The target is the addiction module toxin RelE from Hyphomicrobiales.

Target sequence: MPRLVLSRQAARFLEALPTKQARQIAEKIAALAENPDAPASEPLRGYAPMRRLKAGEFRIVFVVEQDVLEIRLIGKRNDDEIYKALARALRK

Starting minibinder sequence: QSPLNNDEFRTALAKKLKAVVGDDYIPFAHVDGDALYYRLIERRSKSGKDKMFIVSATGELRQKGPASPEDKARLEEAARVAQEALKEAIAAQ

Predicted structure:
Amino acid sequence: MPRLVLSRQAARFLEALPTKQARQIAEKIAALAENPDAPASEPLRGYAPMRRLKAGEFRIVFVVEQDVLEIRLIGKRNDDEIYKALARALRK
Amino acid sequence: QSPLNNDEFRTALAKKLKAVVGDDYIPFAHVDGDALYYRLIERRSKSGKDKMFIVSATGELRQKGPASPEDKARLEEAARVAQEALKEAIAAQ
């Protein structure tokens, strides 16, 4: 079972949420860590090897490398900000 | 070179913390500056109120939401375990 790591953006996003919503996201992430190939996740088109997990109104972008599952970004469904953040991260 | 940035240390610490908190909490590693924190989010809550804790490798403990005496004691032990692991890692350098 891989080690769970949050990016700074993901950690700040979870901290800002009401605790109930943060728990719901965390439970989805924990289930993902037990089965990273679960059907609920899908490749993030154009951003291999990143994948996306749906958690209610939230979207979770992650990558699995070796023994680490890193949560790169968390945002709301249809939130342009999550994709703008991805573009900035890829540029450095 | 801080042990907090070492992957082997982070992996070993995560295992120790999981042994202390069990399946009641979902741990996440979180870096803020030069500090490593673990966010512990309660997996299931029978009270209907969710709990979230932050435990640092330096032993800082913060709680969001109400805590029973049993929850507090467990999280203080997790903080002690993190402090001991960090002291051991520094001494091994």

All structures and outcomes here come from computation, and none has been measured experimentally.

## Design 1

Problem: The starting binder has no reliable placement on the target, so its first-strand residues Ile26, Ala29 and His30 have no assignable contacts. Is the predicted effect of I26V/A29V/H30Y on affinity positive, negative, or null?

Solution: Negative. The placement stays uncertain, so contacts cannot explain why.

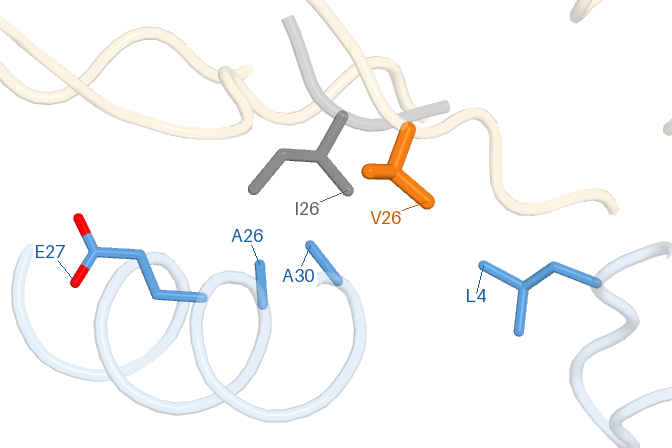
I26V near target Leu4, Ala26, Glu27 and Ala30, with the old side chain gray, the new one orange and target residues blue. Here and below, any dashes link polar atoms that lie close in one sampled model; the text counts only contacts that most of the models share.

## Design 2

Problem: Binder Asp50, in a loop, likewise has no known partner. Would D50F hurt the binder's modelled grip?

Solution: Yes, it would weaken it. Trading a charge for an aromatic ring leaves the docking unsettled.

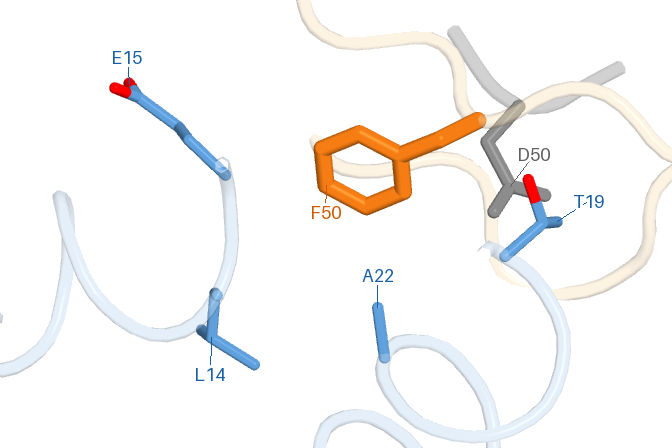
D50F near target Leu14, Glu15, Thr19 and Ala22, with the old binder laid onto the new pose.

## Design 3

Problem: Binder Arg10, in the first helix, and Ile26 have no established contacts. Good or bad for predicted binding: R10K/I26L?

Solution: Bad. These conservative swaps yield no trustworthy complex, and the start remains the running best.

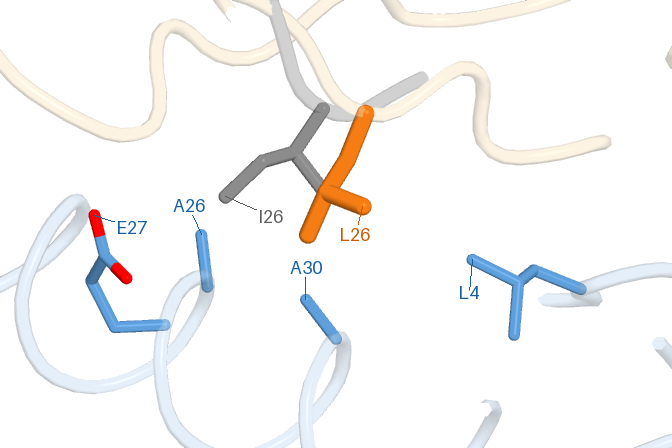
I26L near target Leu4, Ala26, Glu27 and Ala30.

## Design 4

Problem: Binder Ala29 offers only a methyl group and has no defined partner. What is A29E likely to do to binding?

Solution: It is predicted to enhance it greatly, and this becomes the running best. Glu29 forms a salt bridge with target Arg3 and rests against Arg3 and Val5, while its backbone hydrogen-bonds to those of target Leu4 and Leu6. The charge pair probably holds the two strands in register, which valine in Design 1 could not do.

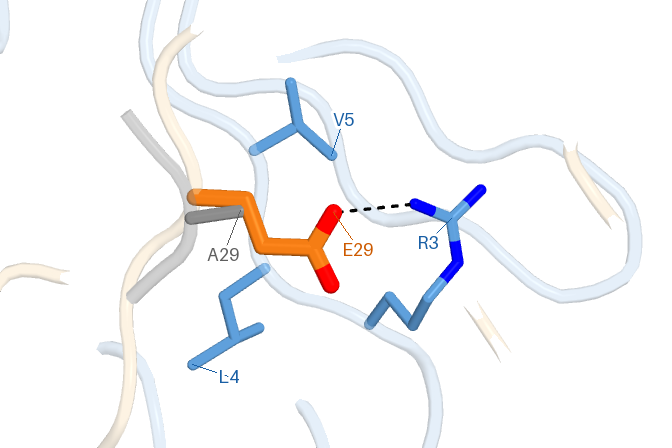
A29E with target Arg3, Leu4 and Val5.

## Design 5

Problem: Binder loop residues Arg43 and Asp50 form salt bridges with target Glu34 and Arg23, respectively, and Asp50 also touches Thr19 and Lys20. Binder Arg62, in the fourth strand, pairs with target Glu15. Is R43D/D50P/R62W expected to be affinity-enhancing or affinity-reducing?

Solution: Expected to be strongly reducing. The binder no longer docks convincingly. Removing these charge pairs together is a plausible cause, though no single mutation can be blamed.

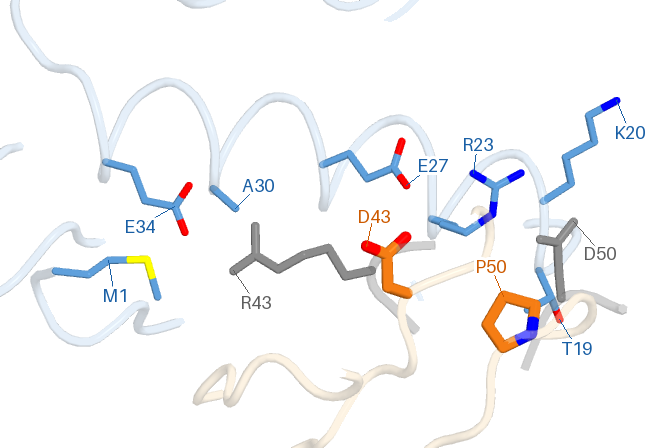
D50P and R43D near target Thr19, Lys20, Arg23 and Glu34, with the variant laid onto the earlier pose.

## Design 6

Problem: Binder Arg10 lies near the similarly charged target Arg3. Binder Phe28, in the first strand, nestles among target Leu4, Leu6, Ala26, Ile29 and Ile71. Is the predicted effect of R10V/F28I positive, negative, or null?

Solution: Strongly negative. The placement becomes uncertain again. Isoleucine may fill the hydrophobic patch less well than a ring, but the mutation at 10 could also contribute.

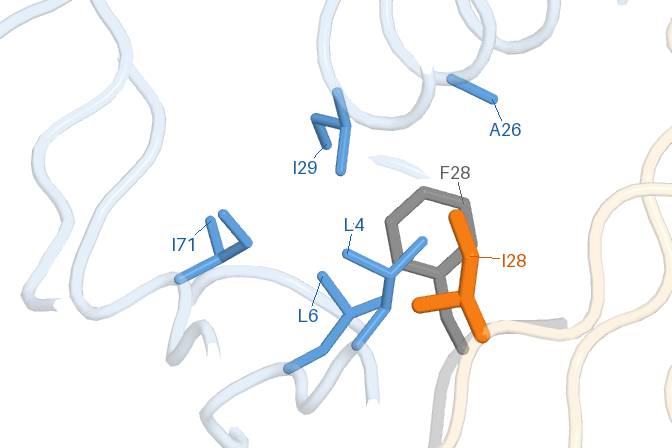
F28I with target Leu4, Leu6, Ala26, Ile29 and Ile71.

## Design 7

Problem: Binder Arg39, in the second strand, touches target Ala11 and forms a salt bridge with Glu15. Binder Lys64, in the fourth, hydrogen-bonds to the backbone of target Glu15 and Leu17. Would R39Y/K64R hurt the modelled grip?

Solution: No, it would improve it, making this the running best. Tyr39 lies against target Leu6, Ala11 and Glu15 and hydrogen-bonds to Glu15, while Arg64 keeps lysine's bonds. The ring's wider coverage may explain the gain, although neither mutation is tried alone.

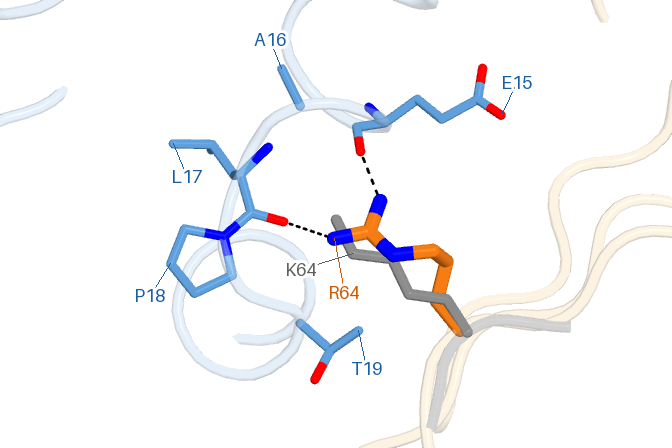
K64R with target Glu15, Leu17 and Thr19.

## Design 8

Problem: Binder Asp50 touches target Thr19, Lys20 and Arg23, with a backbone hydrogen bond to Thr19 and a salt bridge to Arg23. Binder Ile54, in the third strand, leans on target Glu15. Good or bad for predicted binding: D50Q/I54Y?

Solution: Bad. Gln50 only rests against Thr19, and Tyr54 finds no lasting partner. A neutral amide cannot replace the salt bridge, and either position's losses could matter.

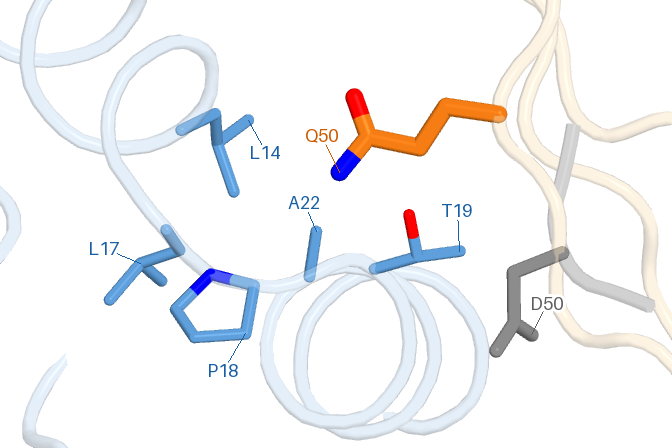
D50Q near target Leu17, Pro18, Thr19 and Ala22, with the old binder laid onto the new pose.

## Design 9

Problem: Binder Arg10 still sits close to the positive target Arg3. What is R10I likely to do to binding?

Solution: It is predicted to diminish it. Ile10 only grazes Arg3, binder Asp7 loses its salt bridge to that residue, and binder Asp50 loses its hydrogen bond to target Thr19. These indirect losses may outweigh any relief of repulsion.

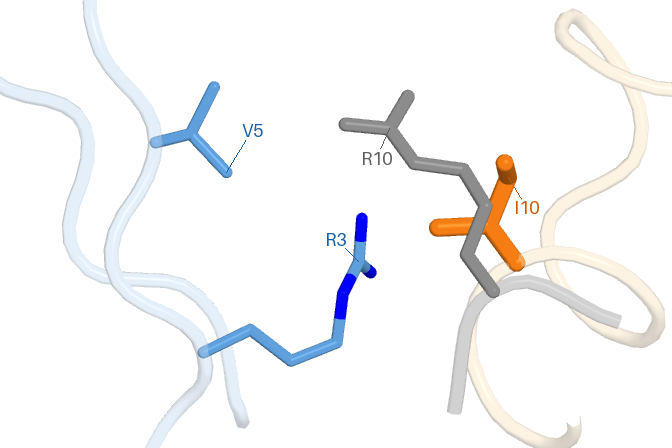
R10I with target Arg3 and Val5.

## Design 10

Problem: Binder Glu42, in the second strand, just brushes target Arg23, as Lys51, in the third, does target Thr19. Is E42S/K51R expected to raise or lower affinity?

Solution: Expected to raise it, and the pair joins the running best. Both new side chains remain peripheral. Binder Arg64 gains contact with target Thr19, but the contacts do not clearly explain the improvement.

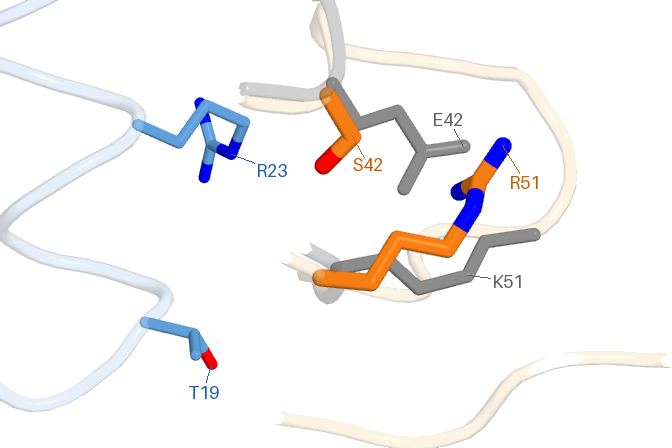
E42S and K51R with target Thr19 and Arg23.

## Design 11

Problem: Binder His30 hydrogen-bonds to the backbone of target Leu6 and touches Arg8 and Ala11. Binder Arg64 bonds to the backbone of target Glu15 and Leu17 and touches Thr19. Binder Leu75, in the second helix, has no persistent target contact. Is the predicted effect of H30S/R64K/L75M positive, negative, or null?

Solution: Positive, giving a new running best. Ser30 keeps only the hydrogen bond, Lys64 retains arginine's contacts, and Met75 stays off the interface. Binder Asp32 now settles against target Arg8, perhaps because serine leaves room, though credit cannot be divided among the mutations.

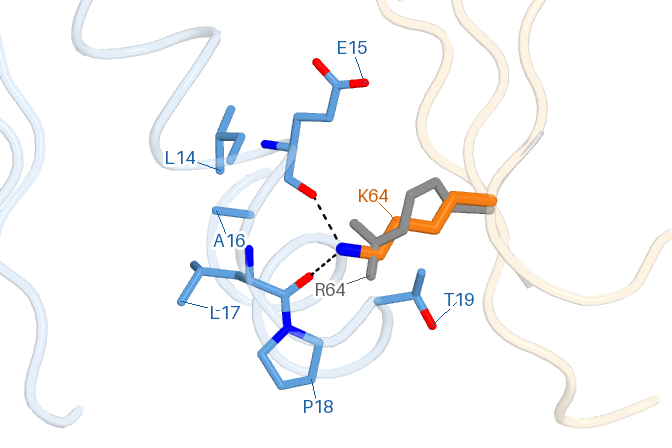
R64K with target Glu15, Leu17 and Thr19.

## Design 12

Problem: Binder Arg10 neighbours target Arg3, and binder Pro27, in the first strand, skims target Leu4. Binder Ile41, in the second, contacts target Arg23 and Ala26. Would R10L/P27I/I41F hurt the modelled grip?

Solution: No, it should hold about steady, and the running best stands. Leu10 lies against Arg3, Ile27 remains marginal, and Phe41 also reaches target Leu14 and Ala22. Losses elsewhere, including binder Tyr39's packing with target Glu15, may cancel these gains.

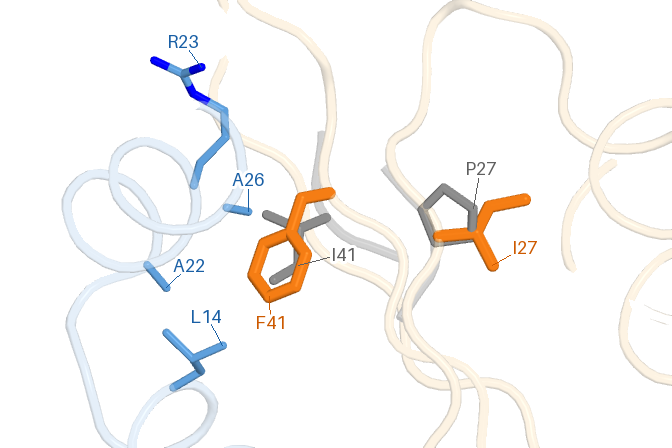
I41F and P27I, with target Leu14, Ala22, Arg23 and Ala26.

## Design 13

Problem: Binder Arg51 hardly reaches target Thr19, while binder Ile54 rests on target Glu15. Good or bad for predicted binding: R51W/I54L?

Solution: Bad. Trp51 adds no real contact, Leu54 only grazes Glu15, and binder Ser30 loses its bond to target Leu6. Binder Tyr39 gains a hydrogen bond to Glu15, apparently too little to compensate.

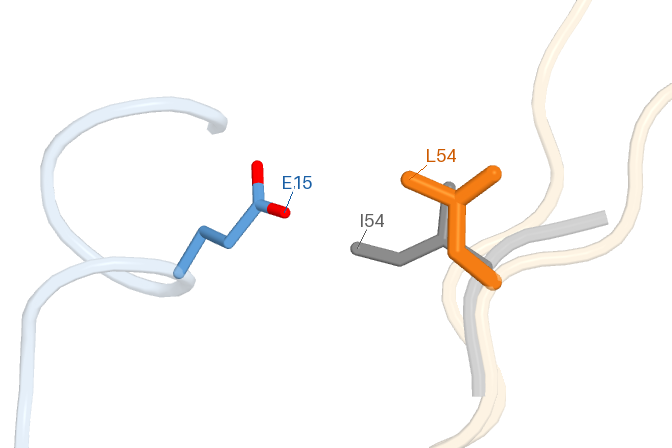
I54L with target Glu15.

## Design 14

Problem: Binder Ile54 again starts in contact with target Glu15. What is I54V likely to do to binding?

Solution: Next to nothing is predicted, so the running best stays. Val54 only skims Glu15, while binder Ser30 gains packing against target Leu6. Close contact at 54 seems dispensable, and valine preserves the beta-branched shape that suits a strand.

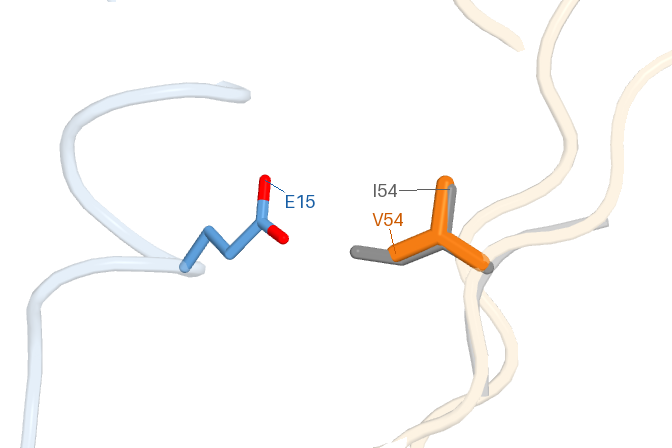
I54V with target Glu15.

## Design 15

Problem: Binder Phe28 sits among target Leu4, Leu6, Ala26 and Ile29. Is F28I alone expected to enhance or reduce affinity?

Solution: Expected to reduce it. Ile28 keeps the first three contacts and adds target Val5, but no longer reaches Ile29. This supports the idea that the patch needs the ring's length and breadth.

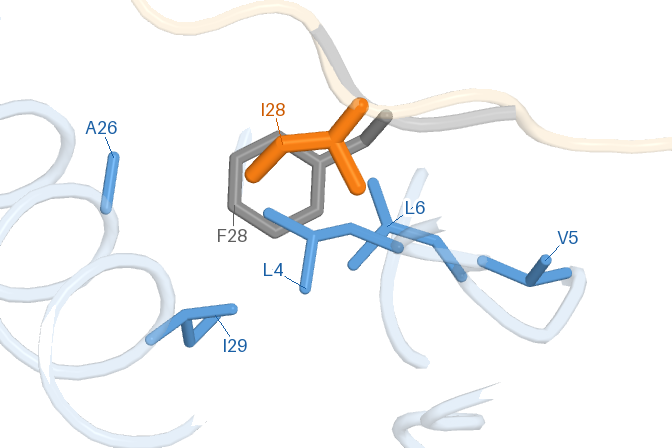
F28I with target Leu4, Val5, Leu6, Ala26 and Ile29.

## Design 16

Problem: Binder Arg10 lies near target Arg3, and Phe28 occupies its hydrophobic patch. Binder Arg44, in a loop, touches target Arg23 and makes a backbone hydrogen bond to Glu27. Is the predicted effect of R10N/F28Y/R44Q positive, negative, or null?

Solution: Strongly negative. Asn10 scarcely meets Arg3, and Gln44 loses hold of the target. Tyr28 keeps the ring's contacts and adds a hydrogen bond to the backbone of target Ala26. The detached loop residue or a hydroxyl in greasy surroundings could be responsible, but neither is isolated.

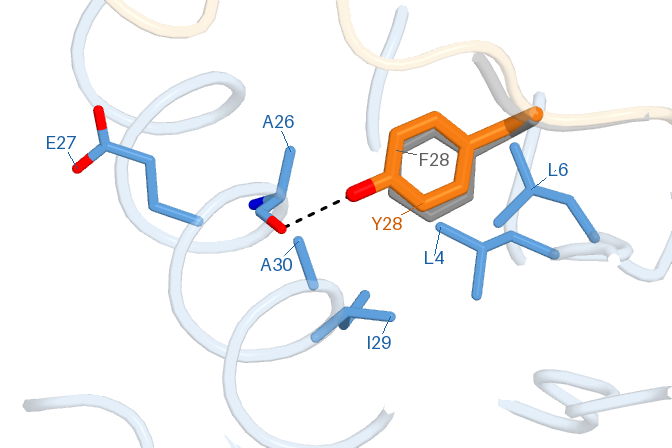
F28Y with target Leu4, Leu6, Ala26 and Ile29.

## What the target wants

Design 11 is the overall best, carrying A29E/H30S/R39Y/E42S/K51R/L75M. It has a confidently modelled interface and is predicted to bind far better than the start.

Its sequence: QSPLNNDEFRTALAKKLKAVVGDDYIPFESVDGDALYYYLISRRSKSGKDRMFIVSATGELRQKGPASPEDKARMEEAARVAQEALKEAIAAQ

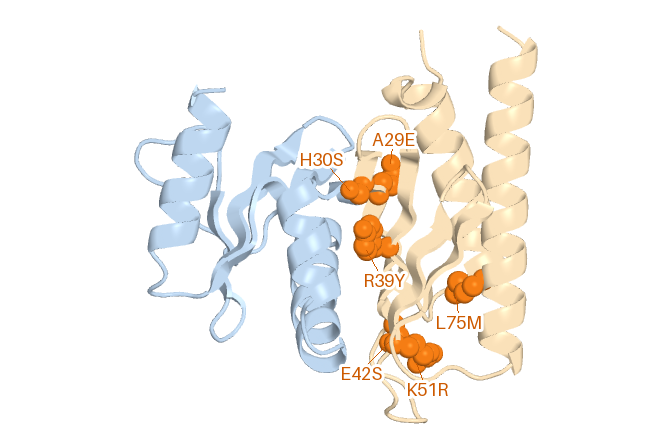
The final complex, with the target pale blue, the binder pale orange and side chains that differ from the start as orange spheres.

The predictions favor a binder strand paired with target Leu4 and Leu6. Along it, they favor glutamate at binder position 29 facing target Arg3, phenylalanine at 28 in the hydrophobic patch, and serine at 30 bonding to the target backbone. Binder Tyr39 and Ile41 add packing against the target's helices.

Around this core, the preferred design matches charges: binder Asp7, Asp32 and Asp50 meet target Arg3, Arg8 and Arg23, while binder Arg43 and Arg62 meet target Glu34 and Glu15. Binder Arg44 holds target Glu27, either lysine or arginine at 64 bonds to the target backbone, and isoleucine or valine serves at 54.

The predictions argue against isoleucine at binder position 28 and, from combined mutations only, against stripping the charges at 43, 44, 50 and 62. They also caution against assuming that a nearby like charge must go, since no design replacing binder Arg10 comes out ahead.